# Interface Mutations in a Nanobody Designed Against a CENP-V/GFA Domain-Containing Protein

Target, a CENP-V/GFA domain-containing protein from Pseudomonadota: MSEKFTAHGKCLCGAVTFTAAAVVKEIGACHCSMCRTWSGGPFLGLDCGTQVTFIGDVSSFSSSDWAERGFCPHCGTHLFYKLIGNQTFIMPVGLFDAQTDLVFDHQIFIDEKPSYYSFKQTTPTMTGAEVFAALAPKE

Starting binder, a 116-residue nanobody (VHH): QLQLVESGGGLVQAGGSLRLSCTASGSKSINGWFRQGPGKEREFVAYIRVYDGKTYYADSVKGRFTISRDNAKNTLYLQMNSLKSEDTAVYYCAAVLDFYTEFAVWGKGTRVTVSS

Modelled complex:
């Protein structure tokens, strides 16, 4: 069972601040083309659950029919990837004020990772097909 | 409410071909195919990402099946070639979310039977 902690952060210009009450310490990397377009590199995210409070104006973009990506309208800092179905926030690890005890845990869409970079750490990986194969109807 | 309707199933001889279609009653993008064979759990077949058209296939169908979309008609297709008896299943189209998602909206399914 992963420990959860409360963490705070802000966008680059400071106009948006946030508190995430239950952050999971395991960092996941996504190598898919959408995440690389959004982040300028692999998206390194933390699962922040549903209990995230923002202060300031947050703009959003519906990146798919089922997910939104939020950002500061003033400075453009990317704030979250949000799953609409369960309201879960996945947030860029770099937003958080203090980063102790974080663990680079896993990588997804490894088959979309370009050859020009690799992480030194050894982690479990999943291809895109493996990610989609893990989707199953709930009974 | 989003409703998905599959069509194009039927009886076909091994080595034959079928093309499945899926239409949606709403504005949501439809992007995936799954199947459930006799006595088996539902399994992934193919997915197409609307953003860039990237496709993903289960190993069991790679090289034989092709997923595609007609964006103007909001219609999803599955071209199934070189069919085998193990492809016998009910095929479901789905509106599968981007990634990190466990949720999909499913159609009622269309039956494909491959005879020897």
């Amino acid at each position: 069972m992963s420990e959860k902690f409360t963490a705070h952060g802000k966008c680059l210009c400071g106009a948006v601040t946030f508190t995430a009450a239950a952050v999971v310490k395991e960092i996941g990397a996504c190598h898919c083309s959408m995440c690389r377009t959004w982040s300028g590199g692999p998206f390194l995210g933390l699962d922040c659950g549903t209990q995230v409070t923002f202060i300031g104006d947050v703009s959003s973009f519906s990146s798919s029919d089922w997910a939104e990506r939020g950002f500061c309208p003033h400075c453009g800092t990317h704030l979250f990837y949000k799953l609409i179905g369960n309201q879960t926030f996945i947030m860029p690890v770099g937003l958080f004020d203090a980063q102790t005890d974080l663990v680079f845990d896993h990588q997804i869409f490894i088959d979309e990772k370009p050859s020009y970079y690799s992480f030194k750490q050894t982690t479990p990986t999943m291809t895109g097909a493996e990610v989609f194969a893990a989707l199953a109807p709930k009974e | 409410q989003l409703q998905l309707v599959e069509s194009g199933g039927g009886l076909v001889q091994a080595g034959g071909s079928l093309r499945l279609s899926c239409t949606a009653s709403g504005s949501k993008s439809i992007n995936g195919w799954f199947r459930q064979g006799p006595g088996k759990e539902r399994e992934f077949v193919a997915y197409i990402r609307v953003y860039d058209g990237k496709t993903y296939y289960a190993d069991s169908v790679k090289g034989r099946f092709t997923i595609s979309r007609d964006n103007a008609k909001n219609t999803l297709y599955l071209q199934m070639n070189s069919l085998k008896s193990e492809d016998t299943a009910v095929y479901y189209c789905a509106a599968v979310l981007d990634f990190y998602t466990e949720f999909a909206v499913w159609g009622k399914g269309t039956r494909v039977t491959v005879s020897s």

The site combines polar and hydrophobic surfaces. Target Ser33, Met34, Thr37 and Glu112 form a largely polar patch that meets binder Arg49, Tyr51 and Asp52. A target loop carrying Asp65 and Trp66 meets binder Lys28, Ser29 and Leu97, while a helix presents target Phe132 to binder Phe44, Tyr47 and Tyr56.

All structures and changes in binding described here are computed, not measured. Each mutant is built on and compared with the reference, the best design so far. Numbering is sequential along each chain and follows no antibody scheme.

## 1. Arg49→Asn/Tyr51→Phe

This mutant is predicted to be a weaker binder than the reference. Binder Arg49 hydrogen-bonds to target Ser33 and forms a salt bridge with target Glu112, binder Tyr51 hydrogen-bonds to target Thr37, and both rest against target Met34. Asparagine lacks the charge and phenylalanine the hydroxyl, so either loss could matter, but the mutant cannot be placed reliably.

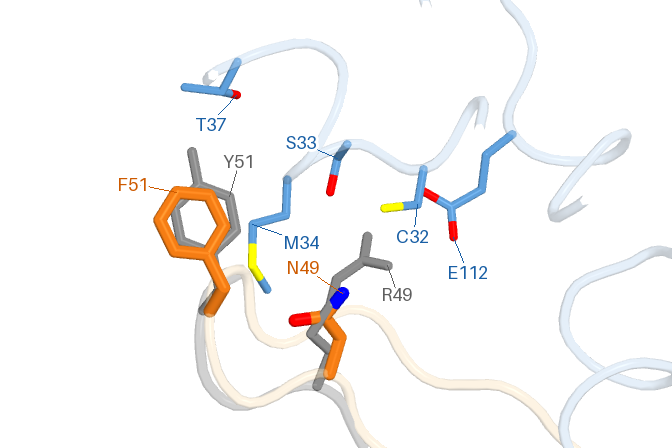
Arg49→Asn/Tyr51→Phe, with old side chains in gray, new ones in orange, and target Ser33, Met34, Thr37 and Glu112 in blue. Dashes in these pictures mark polar contacts in a single prediction; the text goes by what most predictions agree on, which may be fewer bonds.

## 2. Lys28→Val/Ser29→Asn

Against the target, this mutant is expected to perform worse than the reference. Both original residues hydrogen-bond to target Asp65, and binder Lys28 also lies against target Trp66. The new geometry is uncertain, but removing a positive charge beside an aspartate, or enlarging the serine, may spoil the fit.

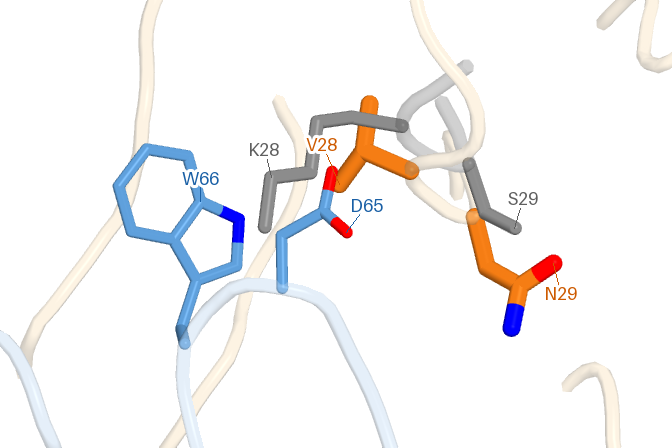
Lys28→Val/Ser29→Asn with target Asp65 and Trp66.

## 3. Thr101→Asp

The mutant shows essentially unchanged predicted binding and is not retained. Threonine only grazes target Leu83 and Leu135, and aspartate is equally peripheral to target Asn86 and Leu135. Binder Phe99 gains packing against target Ile108 without evident benefit.

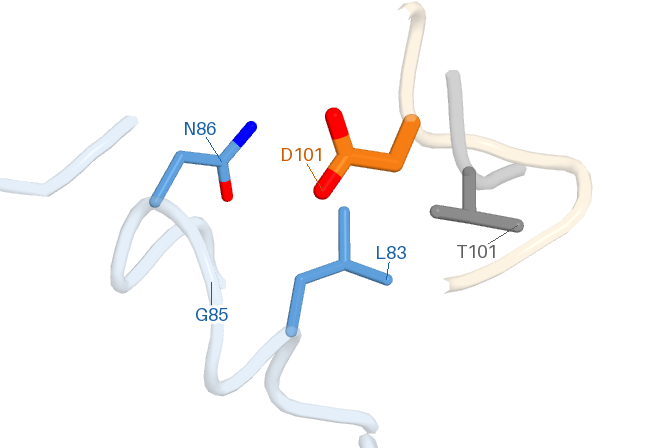
Thr101→Asp with target Leu83, Gly85 and Asn86.

## 4. Tyr47→Arg/Asp52→Glu

The computed binding outlook for this pair is strongly negative. Binder Tyr47 packs against target Phe132, and binder Asp52 hydrogen-bonds to target Ser33. Arginine brings charge to an aromatic contact and glutamate lengthens a hydrogen-bonding side chain. Either could be responsible, and no dependable complex emerges.

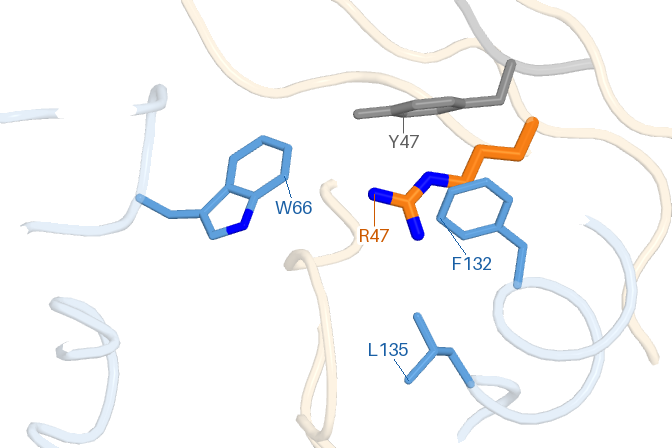
Tyr47→Arg with target Trp66, Phe132 and Leu135.

## 5. Val96→Tyr

Predicted binding holds about steady, and the reference stands. Valine contacts target Phe132, whereas tyrosine merely brushes target Trp66. Binder Phe99 gains contact with target Ile108 while binder Lys28 loses its hydrogen bond to the backbone of target Asp65, changes that may offset each other.

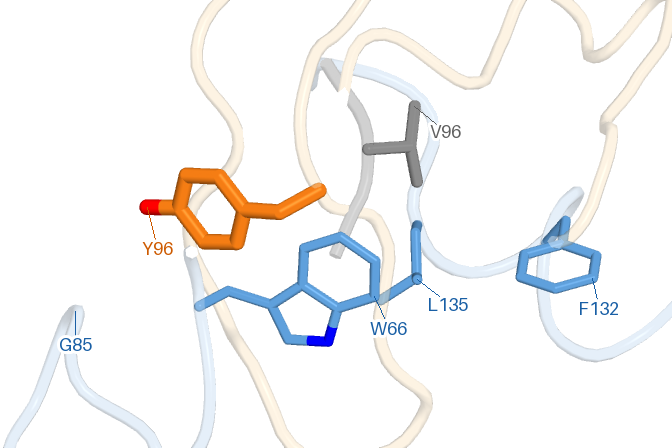
Val96→Tyr with target Trp66, Gly85, Phe132 and Leu135.

## 6. Asp98→Met

Modelling indicates that this mutation weakens the interface. Binder Asp98 has only marginal contact with target Ser64 and Tyr81, and the mutant's placement is unresolved, so the contacts do not explain the loss.

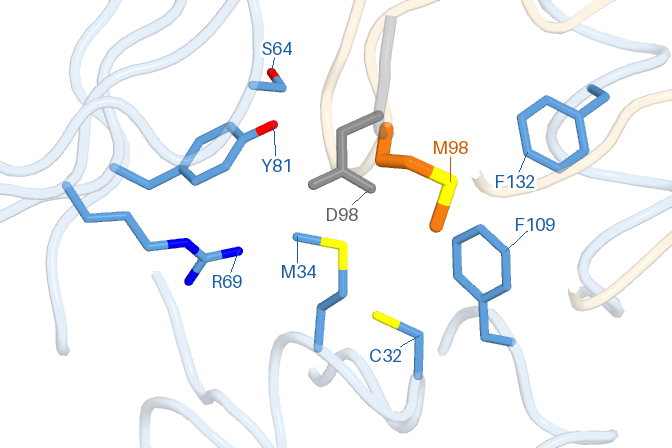
Asp98→Met with target residues including Ser64, Arg69 and Tyr81.

## 7. Asp52→His/Leu97→Thr

Relative to the reference, this mutant is predicted to be a far weaker binder. Histidine may disrupt the hydrogen bond from binder Asp52 to target Ser33, while threonine offers less hydrophobic surface than leucine to target Trp66. Without a trustworthy structure, both explanations remain inferences.

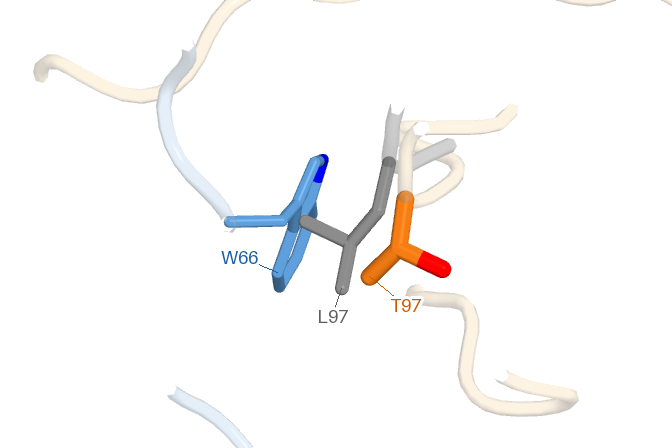
Leu97→Thr with target Trp66.

## 8. Tyr51→Gly/Leu97→Arg

This mutant performs worse than the reference in the calculations. Glycine removes the side chain that engages target Met34 and Thr37, and arginine replaces a compact hydrophobic partner for target Trp66 with a long, charged one. Either could account for the absence of a well-defined complex.

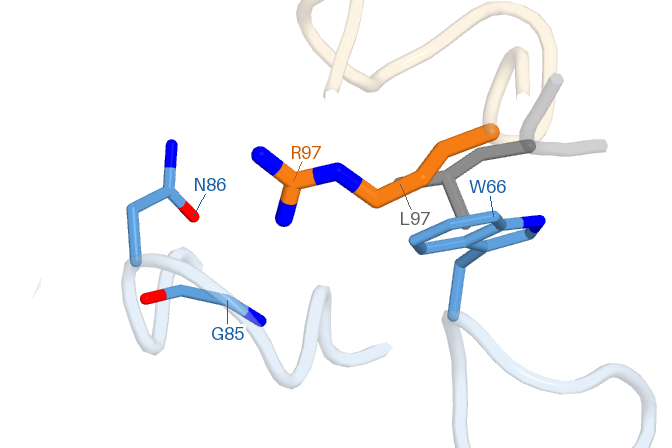
Leu97→Arg with target Trp66, Gly85 and Asn86.

## 9. Tyr56→Phe

The mutant shows improved predicted binding and becomes the reference. The ring keeps its packing against target Phe109, Gly128 and Phe132 but loses contact with target Glu112, including a hydrogen bond. In this mostly nonpolar setting, that bond may not repay the cost of stripping water from the hydroxyl.

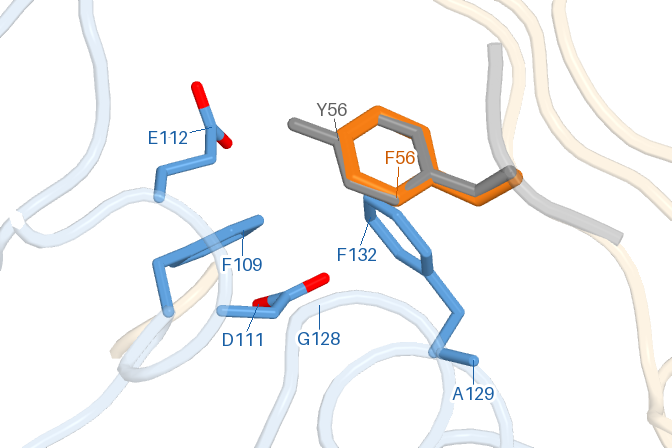
Tyr56→Phe with target Phe109, Glu112, Gly128 and Phe132.

## 10. Arg49→Ile/Tyr51→Gly

The predicted effect on binding is sharply negative. Neither new side chain can reproduce the hydrogen bonds to target Ser33 and Thr37 or the salt bridge to target Glu112. Their loss plausibly explains why no clear binding mode is found.

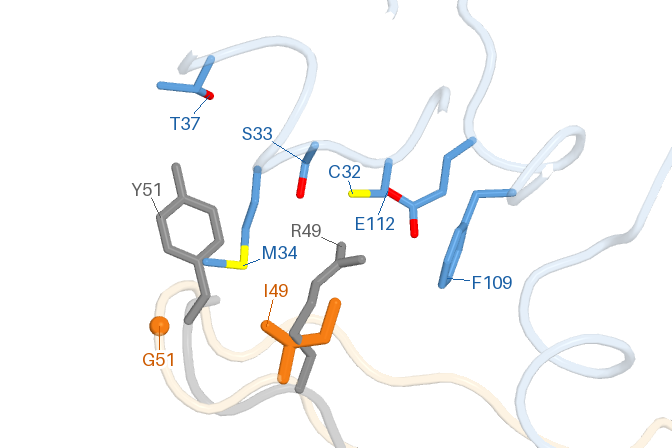
Arg49→Ile/Tyr51→Gly with target Ser33, Met34, Thr37 and Glu112.

## 11. Arg49→Ile/Phe56→Tyr

Computed binding deteriorates greatly. Because position 56 reverts, this mutant differs from the starting design only by Ile49, yet it can no longer be positioned with confidence. This points to the importance of binder Arg49, probably through its polar bonds to target Ser33 and Glu112.

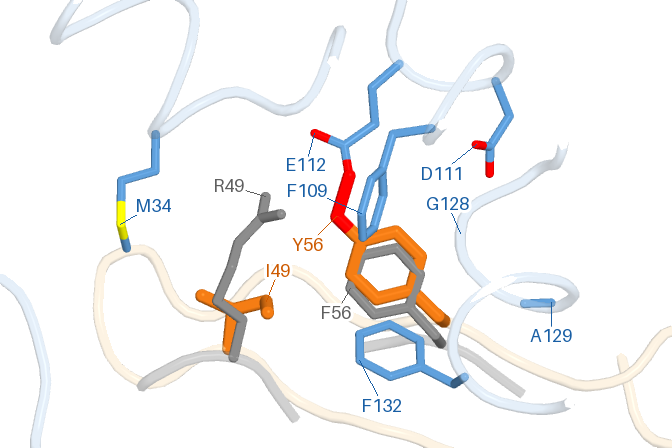
Arg49→Ile/Phe56→Tyr with target Met34, Phe109, Glu112 and Phe132.

## 12. Val96→Tyr/Glu102→Lys

The pair strengthens the modelled interface, and both mutations are carried forward. In the reference, binder Val96 only skims target Trp66, whereas tyrosine packs against target Asp65. Position 102 remains at the fringe near target Leu135, and binder Thr101 gains contact with target Asn86. Val96→Tyr alone is about neutral on the starting design, so the benefit may involve the lysine or the changed background.

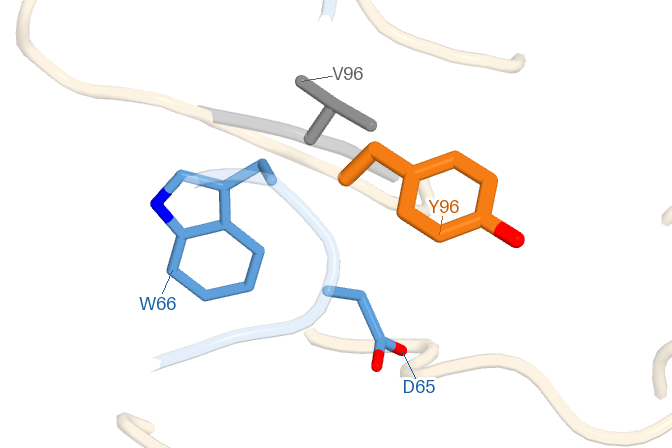
Val96→Tyr with target Asp65 and Trp66.

## 13. Asp52→Thr

This mutant is expected to bind far more weakly than the reference. Binder Asp52 hydrogen-bonds to target Ser33 but lies near the like charge of target Glu112. Threonine would relieve that repulsion, yet yields no reliable complex, suggesting that aspartate's hydrogen-bond geometry matters more. The glutamate and histidine mutants are consistent with this reading.

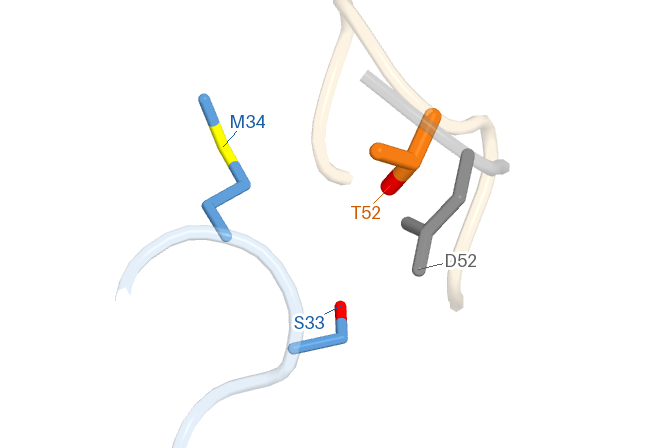
Asp52→Thr with target Ser33 and Met34.

## 14. Val50→Ser/Phe103→Glu

This mutant is predicted to outperform the reference and replaces it. Position 50 has no persistent target contact before or after, and glutamate gives up the packing of binder Phe103 against target Asn86. The contacts do not account for the gain.

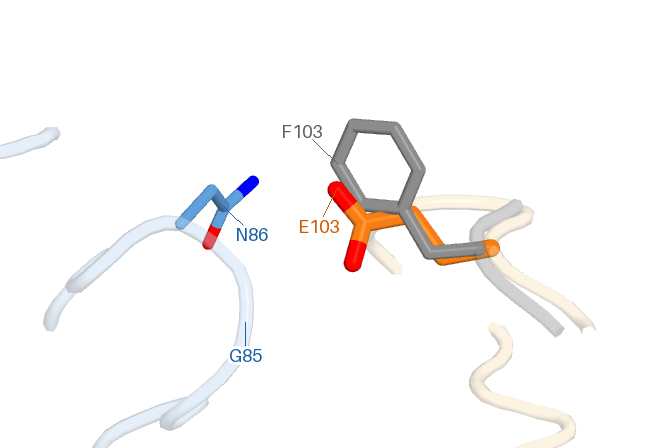
Phe103→Glu with target Gly85 and Asn86.

## 15. Thr101→Asp

The mutant shows greatly improved predicted binding and is retained. Both threonine and aspartate lie against target Leu83, but binder Asp98 gains packing with target Tyr81, and binder Phe99 with target His106. Aspartate may therefore act by settling the surrounding binder loop. Its neutrality in mutant 3 suggests that the effect depends on mutations acquired since.

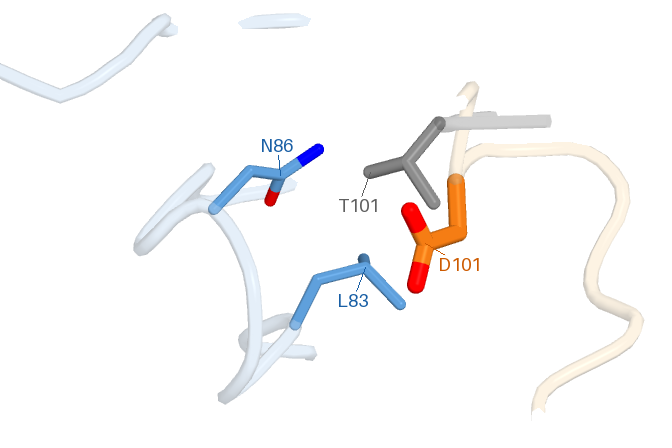
Thr101→Asp with target Leu83 and Asn86.

## The final design and the target's preferences

The best design carries Val50→Ser/Tyr56→Phe/Val96→Tyr/Thr101→Asp/Glu102→Lys/Phe103→Glu. Its interface is confidently modelled, and its predicted binding is far better than that of the starting design.

Final sequence: QLQLVESGGGLVQAGGSLRLSCTASGSKSINGWFRQGPGKEREFVAYIRSYDGKTFYADSVKGRFTISRDNAKNTLYLQMNSLKSEDTAVYYCAAYLDFYDKEAVWGKGTRVTVSS

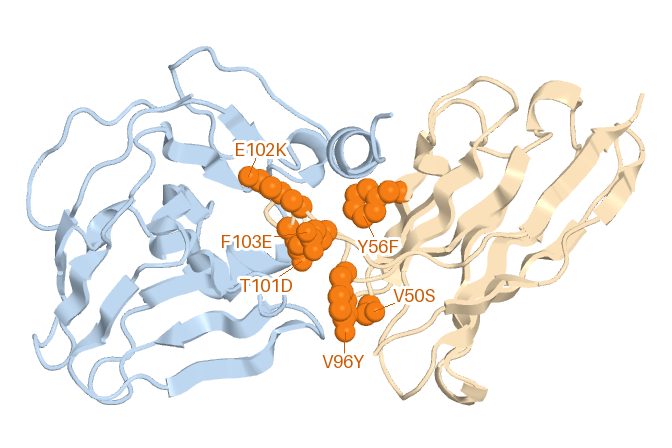
The final complex, with the target in pale blue, the binder in pale orange and side chains that differ from the start as orange spheres.

At the polar patch, the predictions favor binder Arg49 for its charge and reach, Tyr51 for its ring and hydroxyl, and Asp52 as a short hydrogen-bond acceptor. Around target Phe132 they favor aromatic binder residues: Phe44, Tyr47 and Phe56, the last in preference to tyrosine. Binder Lys28, Ser29 and Tyr96 supply hydrogen bonding and packing at target Asp65 and Trp66.

In the final binder loop, Asp98 hydrogen-bonds to target Trp66 and Tyr81, while binder Leu97, Phe99 and Tyr100 cover hydrophobic surface. Asp101 is favored in combination with the other retained mutations. The predictions argue most directly against replacing Arg49, Asp52 or Asp98. They also disfavor shrinking Tyr51 or making positions 47 and 97 more polar, although that evidence comes only from paired mutations.